# Antibody Fv variants against 7,8-dihydroneopterin aldolase

The target was 7,8-dihydroneopterin aldolase from Nitriliruptoria.

Target sequence: MGAGDRIELVGLRAYGRHGVQPEEHTRGQPFVVDVTLSVDLRGAGASDALRDTVDYGALADRVRAAITDTRFDLIEALAEHVAGLALDEPRVEEASVRVAKPHAPVPADVGEVAVSVTRSRESAS

Starting Fv, numbered sequentially along each chain: VH: QVQLVESGGGVVQPGRSLRLSCASSGFTVRNFDIHWVRQPPGKGLEWVAFIMGGYGDKYYSDSVKGRFTISRDNSKNTVYLQMNSLRAEDTALYYCARAMEEYSYDNYLAYWGQGTLVTVSS VL: EIVLTQSPSSLSASVQDRVTITCRASQVINKVLAWFQQKPGKAPKLLIYAANNLQSGVPSRFRGSGSGTDFTLTISSLQPEDFATYYCQQVLFVPFTFGGGTKVDIK

Computed backbone of the complex, before any changes:
């Protein structure tokens, strides 16, 4: 594997209903998701062939749909879900996912609330 | 110069349809959140719908959901509001408005058109 | 939906008066609130964004303050061009509701 090779999907914005407060369940608020895929890019770089890389356009569509079409109490659960979508791509060895609520309704005056998870592909048996 | 120009308003009977246009210039409409806001004569402002910059996810107020559809034609730099099953309470001046910054999750409406009047009456 | 209650609904004031308008949200909206000015026959004009930031081109006599549920628009010295209707809007949660408006009339 190319050490440190990554594909980054940065700033995927959608409105979702994740959170524990009642309005969060039925009303939309913005979420921002970043996905970093650990993928060996040497093959695609040499071949210039689309089939040798991850279809990150399609992945971005699935992540955006996950933000809008699912509902979790915790953004940790959304992050786990998105990591699963990323790892469904066969070439992806590791996925790092950051989920942010830029306008999280919390008592403290914070700029945003975010969680980050990193998940690796389980070796095939 | 940022400009938004609404058109397509008119007088229609209840149950009929009308399509509003928001022709935009001075910015790329695909990159911004674009909103429709309406104001019944002599009354306050009511948010109607918006289309997100980028992928174009769409959101509606409860009063219009299922009847109105917001859409975007990037080649014409224009946003539309398709209004079906019009009711008397839809009578209003309809504004289109643009969010302050590109790809922002802050929907402060910094730029507005002049409005187009929709009258729904028998 | 988040209800924004503006007070007063109308007021009469003289040029150079200090005018205070309040907006109360039915739930916490942090600082995700805007203030607009609207004159008859014109589109609304953004005055304040994020509760306390002055929009470009807006006179410094306008000031926004507040956070959470309670917000205030203050005009420190009312000018003839400030007679208008003022609206608050929250833009945290869809639908992005407006307050009912405050009409500021000449005394």
């Amino acid at each position: 594997m190319g050490a440190g090779d990554r594909i980054e999907l940065v700033g995927l914005r959608a409105y979702g209903r994740h959170g524990v407060q009642p309005e969060e369940h039925t009303r939309g608020q913005p979420f921002v998701v970043d996905v970093t895929l650990s993928v060996d890019l040497r093959g695609a770089g040499a071949s210039d062939a689309l089939r040798d890389t991850v279809d990150y356009g399609a992945l971005a569509d699935r992540v955006r749909a996950a933000i809008t079409d699912t509902r979790f109490d915790l953004i940790e659960a959304l992050a786990e879900h998105v990591a699963g979508l990323a790892l469904d791509e066969p070439r992806v060895e590791e996925a790092s996912v950051r989920v942010a609520k830029p306008h999280a309704p919390v008592p403290a005056d914070v700029g945003e609330v975010a969680v980050s998870v990193t998940r690796s592909r389980e070796s095939a048996s | 110069q940022v400009q938004l120009v609404e058109s397509g308003g008119g007088v229609v009977q209840p149950g009929r349809s009308l399509r509003l246009s928001c022709a935009s210039s001075g910015f790329t409409v695909r990159n911004f959140d674009i909103h429709w806001v309406r104001q019944p004569p002599g009354k306050g402002l009511e948010w109607v719908a918006f289309i997100m910059g980028g992928y174009g996810d769409k959101y509606y107020s409860d009063s219009v959901k299922g009847r109105f559809t917001i859409s975007r034609d990037n080649s014409k730099n224009t946003v539309y509001l398709q209004m079906n099953s019009l009711r008397a309470e839809d009578t209003a001046l309809y504004y289109c408005a643009r969010a302050m910054e590109e790809y922002s999750y802050d929907n402060y409406l910094a730029y507005w058109g002049q409005g187009t009047l929709v009258t729904v009456s028998s | 939906e988040i209800v924004l209650t503006q007070s007063p609904s109308s007021l009469s004031a003289s040029v150079q008066d200090r005018v205070t308008i309040t907006c109360r949200a039915s739930q916490v909206i942090n600082k995700v609130l805007a203030w607009f000015q609207q004159k008859p026959g014109k589109a609304p004009k953004l005055l304040i964004y994020a509760a306390n930031n002055l929009q470009s081109g807006v006179p410094s006599r306008f000031r926004g303050s507040g956070s959470g549920t309670d917000f205030t628009l203050t005009i420190s010295s009312l000018q003839p061009e400030d007679f208008a209707t003022y609206y608050c809007q929250q833009v945290l949660f869809v639908p992005f509701t407006f307050g009912g408006g405050t009409k500021v009339d000449i005394k």

All structures and binding outcomes here were computed, not measured.

## CDR-L3 and CDR-H3

Light-chain F93L replaced a ring that lay against target E24, R27 and Q29. Predicted binding went up, and the variant became the running best. L93 kept only Q29, but light-chain N30 and L92 gained hydrogen bonds to target V106 and H103, respectively, while heavy-chain Y105 lost its bond to H103. The benefit may have come from neighbouring residues resettling.

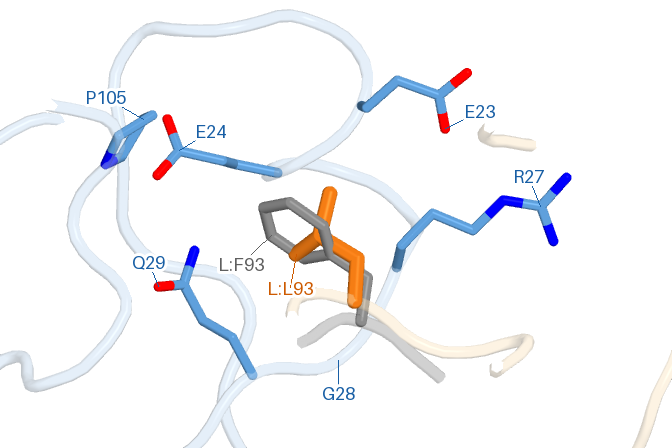
Light-chain F93L near target E24, R27 and Q29, with the old side chain gray, the new one orange and target residues blue. Here and below, any dashes link polar atoms that lie close in one sampled model; only those that persist from model to model count as bonds in the text.

Heavy-chain Y105M changed a tyrosine resting on target P30 and P102. For this variant, modelled binding stayed about the same, and the mutation was not kept. Methionine touched target R13, V32 and P102, apparently an even trade.

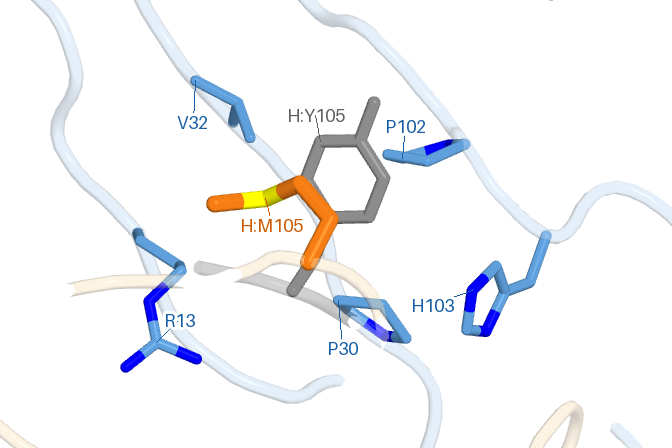
Heavy-chain Y105M with target R13, P30, V32 and P102.

Light-chain F96Y added a hydroxyl to a ring packed against target Y15. It amounted to a predicted downgrade, so F96 stayed. A hydrogen bond to Y15 replaced the packing, suggesting that nonpolar contact was worth more here.

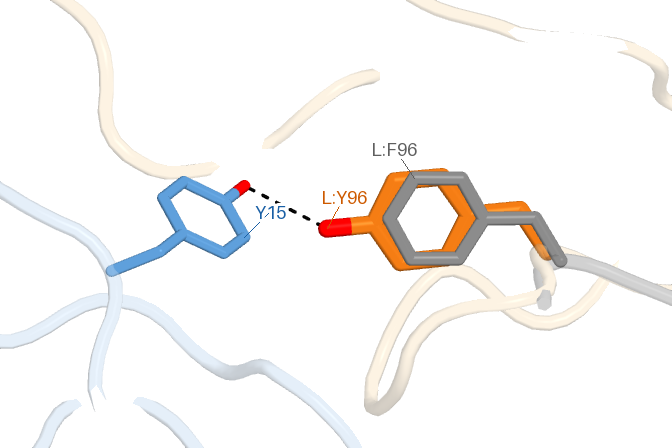
Light-chain F96Y beside target Y15.

Heavy-chain Y103D + Y105K + N107Y altered residues that, respectively, grazed target R13, rested on P30 and P102, and hydrogen-bonded to Y15. Against the running best, predicted binding was far weaker, and the set was dropped. The variant could not be placed on the target with confidence, so no contact or single mutation could be blamed.

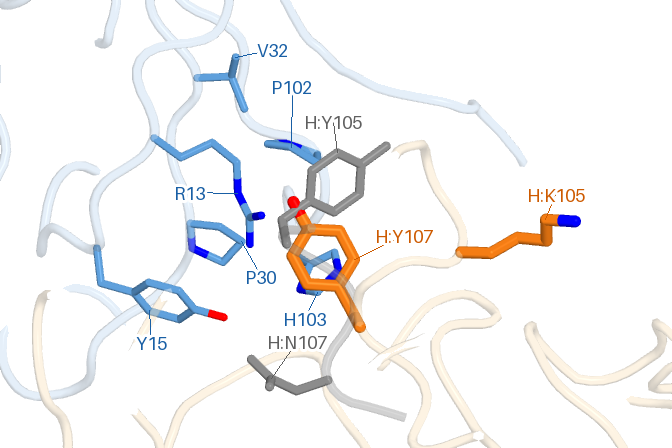
Heavy-chain Y105K + N107Y with target R13, Y15, P30 and P102.

Light-chain L92F changed a leucine that touched target H103 and hydrogen-bonded to it through the backbone. The variant was predicted to associate far more readily and became the running best. F92 kept both interactions and also reached target P105. Aromatic rings pack well against histidine and proline, which probably explained the gain.

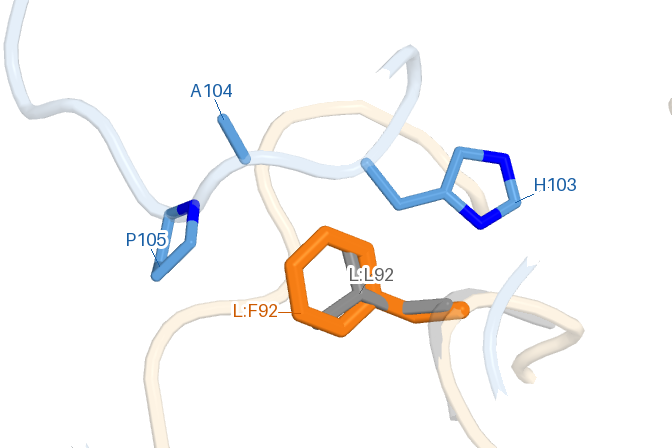
Light-chain L92F with target H103, A104 and P105.

Light-chain L93T put a small polar residue where leucine now touched target R27 and Q29. Computed binding moved downward, and L93 stayed. Threonine contacted target R27 and G28, but heavy-chain D62 lost its salt bridge to R27, and light-chain V94 and P95 lost their packing on G28 and R27. The mutation seemed to loosen the hold on this target loop.

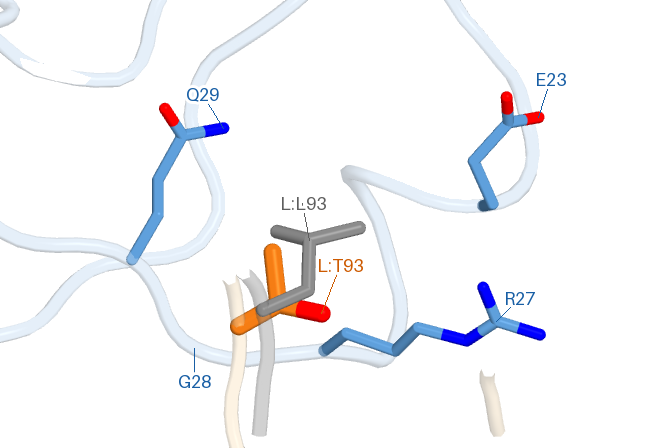
Light-chain L93T with target R27, G28 and Q29.

## CDR-H2 and the adjoining CDR-L3

Heavy-chain D57Q removed the charge that paired with target R64. For this variant, expected binding was essentially unchanged, and D57 was retained. Glutamine lay against target Y15 and hydrogen-bonded to its backbone, while heavy-chain Y59 gained contact with target G28. Together these plausibly offset the lost salt bridge.

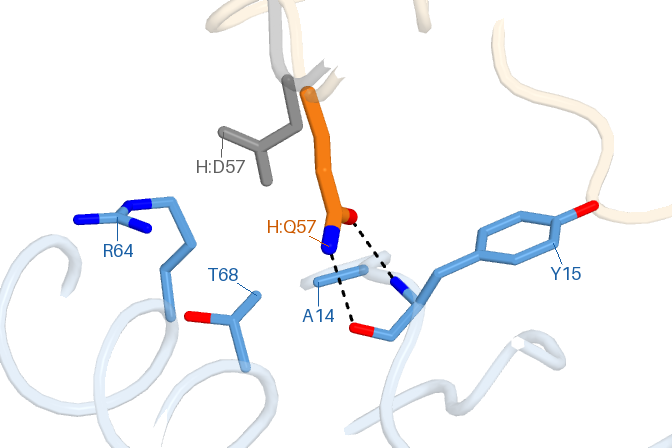
Heavy-chain D57Q with target Y15, R64 and T68.

Heavy-chain Y55W + Y59W came with light-chain V94E. Y55 had touched target R64 and Y59 target Y15, while V94 had touched target Y15 and G28, sharing a backbone hydrogen bond with the latter. The combination was a predicted upgrade and became the running best.

W55 spread across target L12, A60, D61 and R64, and W59 across Y15, R17 and G28. E94 lay against target R27 and G28, keeping the backbone bond and adding another hydrogen bond to the G28 backbone. Broader rings and an acid near arginine could each have helped, but none of the mutations was tested alone.

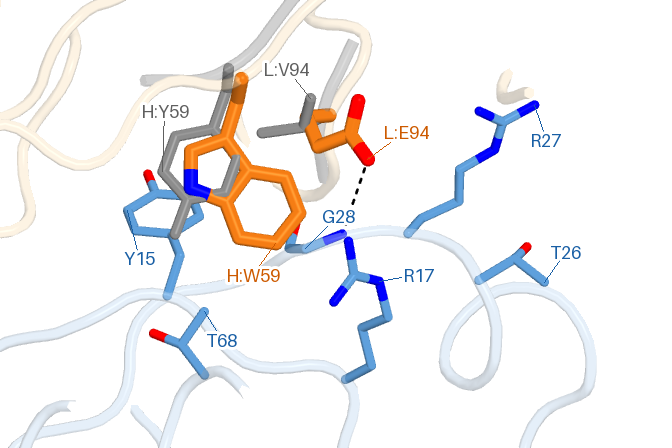
Light-chain V94E + heavy-chain Y59W with target Y15, R17, R27 and G28.

Light-chain F92L restored leucine where phenylalanine covered target H103 and P105. Compared with the running best, modelled binding was weaker, so F92 stayed. Leucine preserved both H103 interactions but missed P105, supporting the idea that reaching this proline mattered.

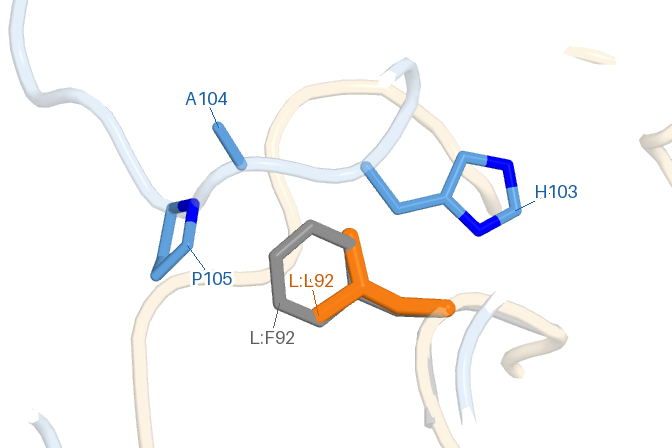
Light-chain F92L with target H103, A104 and P105.

## Around target R13, Y15 and G28

Heavy-chain S104F came with light-chain F92V + E94R. The S104 backbone had hydrogen-bonded to target R13, F92 had covered target H103 and P105, and E94 had engaged target R27 and G28. The variant was predicted to associate far less readily and was discarded. No reliable bound arrangement emerged. Losing the ring and bringing a positive charge near target R27 were plausible causes, though neither was isolated.

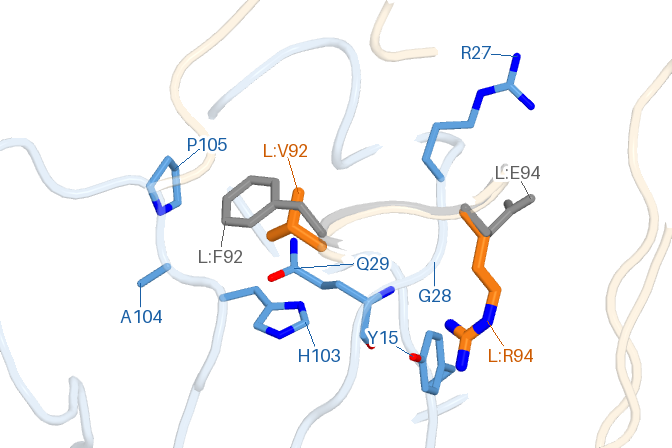
Light-chain F92V + E94R, laid onto the earlier design's pose, with target R27, G28, H103 and P105.

Heavy-chain Y105S removed the ring lying on target P30 and P102. Predicted binding showed no clear shift, and Y105 was retained. Serine still touched both prolines. As with methionine, the result suggested that this position did not need a ring.

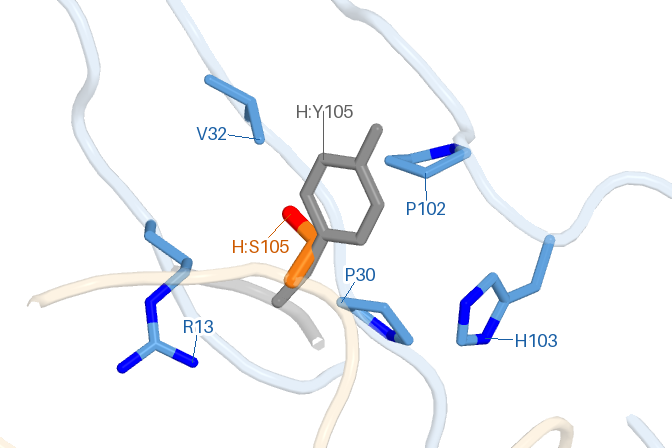
Heavy-chain Y105S with target P30, V32 and P102.

Heavy-chain F50L replaced another of the rings against target Y15. For this variant, computed binding deteriorated, and F50 stayed. Leucine made no consistent target contact; heavy-chain M52 also lost target R13, and light-chain Q27 lost target E23. Leucine was probably too short to fill the space beside Y15.

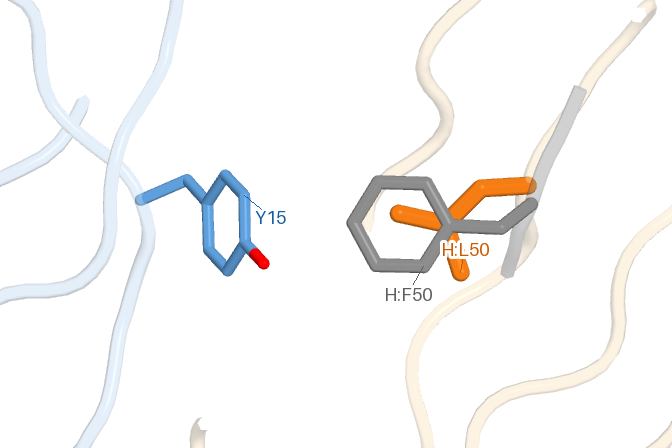
Heavy-chain F50L beside target Y15.

Light-chain L93W enlarged a residue that by then touched target E23, R27 and Q29. It was a neutral mutation in the prediction and was not kept. Tryptophan contacted target E24, Q29 and P105 and hydrogen-bonded to the H103 backbone. Heavy-chain Y105 gained target V32 and light-chain F92 gained target A104, but light-chain E1 and Q27 let go of target E23. These changes apparently cancelled, so bulk alone was unlikely to explain why leucine had beaten phenylalanine.

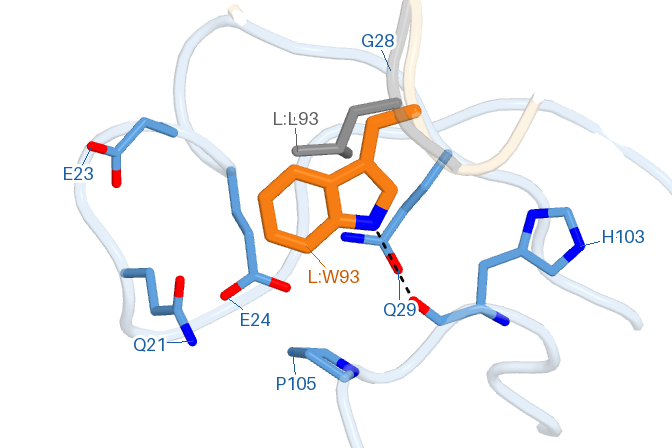
Light-chain L93W with target E23, E24, Q29, H103 and P105.

Heavy-chain S104W enlarged a serine whose backbone bonded to target R13. Relative to the running best, predicted binding was weaker, and S104 stayed. Tryptophan kept the bond and added packing against R13, but heavy-chain Y105 shifted from target P30 to V32, and light-chain Q27 lost target E23. The bulk may have disturbed the wider fit.

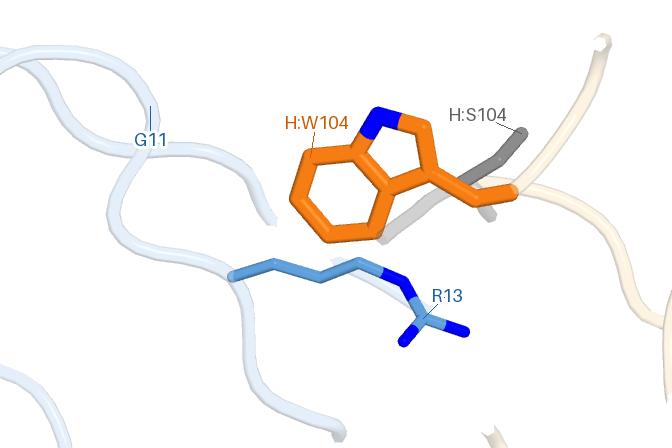
Heavy-chain S104W with target G11 and R13.

## CDR-H2 between target Y15 and R64

Heavy-chain M52L + D57N + W59F changed three CDR-H2 residues. M52 had lain along target R13, A14 and Y15; D57 had paired with target R64 and hydrogen-bonded to T68; W59 had covered target Y15, R17 and G28. The variant was expected to associate far less readily and was dropped.

L52 lost target R13, N57 only brushed target A14, R64 and T68, and F59 kept just target Y15. Light-chain Q27 and N30 also lost their links to target E23 and V106. Thinner contact at several sites probably added up.

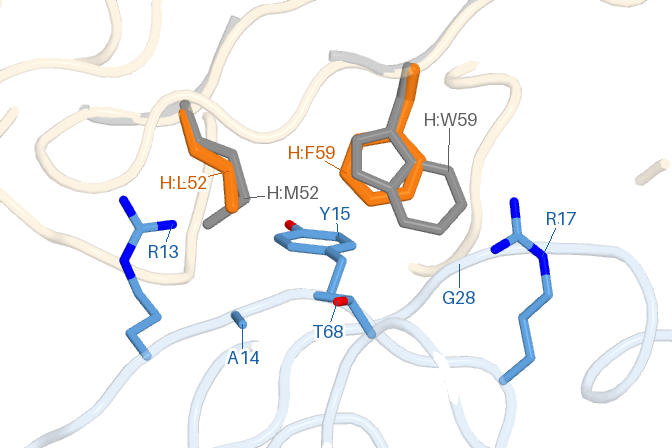
Heavy-chain M52L + W59F with target R13, Y15, R17 and G28.

Heavy-chain D57N alone neutralized the aspartate that engaged target R64 and T68. Modelled binding went down, and D57 stayed. Asparagine exchanged both interactions for a hydrogen bond to the target Y15 backbone. Glutamine had tolerated losing the charge, perhaps because its longer side chain also packed on Y15, although it was tested before the neighbouring tryptophans were introduced.

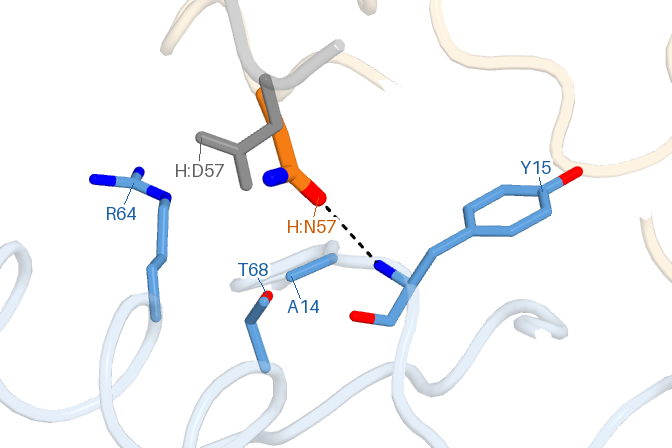
Heavy-chain D57N with target Y15, R64 and T68.

## The whole interface

The overall best carried heavy-chain Y55W + Y59W and light-chain L92F + F93L + V94E. It was predicted to bind far better than the starting Fv, with a confidently modelled interface.

Final sequence: VH: QVQLVESGGGVVQPGRSLRLSCASSGFTVRNFDIHWVRQPPGKGLEWVAFIMGGWGDKWYSDSVKGRFTISRDNSKNTVYLQMNSLRAEDTALYYCARAMEEYSYDNYLAYWGQGTLVTVSS VL: EIVLTQSPSSLSASVQDRVTITCRASQVINKVLAWFQQKPGKAPKLLIYAANNLQSGVPSRFRGSGSGTDFTLTISSLQPEDFATYYCQQVFLEPFTFGGGTKVDIK

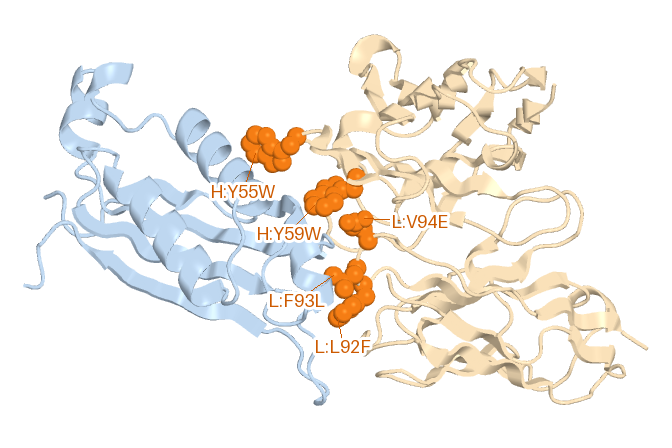
The final complex, with the target pale blue, the binder pale orange and side chains that differ from the start as orange spheres.

The predictions favored surrounding target Y15 with aromatic rings from heavy-chain F50 and W59 and light-chain F96, supported by heavy-chain M52 and a hydrogen bond from N107. The clearest single preference was phenylalanine at light-chain 92, spanning target H103 and P105. Near target R64, the favored design had a broad ring at heavy-chain 55 and aspartate at 57. Along target R27 to Q29, it had leucine at light-chain 93, where tryptophan did about as well, and glutamate at 94. Heavy-chain W55 and W59 and light-chain E94 were supported only as a group. Target R13 was held by a salt bridge from heavy-chain D33 and by the backbone of S104, while heavy-chain 105 tolerated methionine or serine.

The predictions argued against leucine at heavy-chain 50, asparagine at 57 and tryptophan at 104, and against leucine at light-chain 92, threonine or phenylalanine at 93 and tyrosine at 96. A new hydrogen bond or a larger side chain did not reliably help when existing contacts were lost in exchange.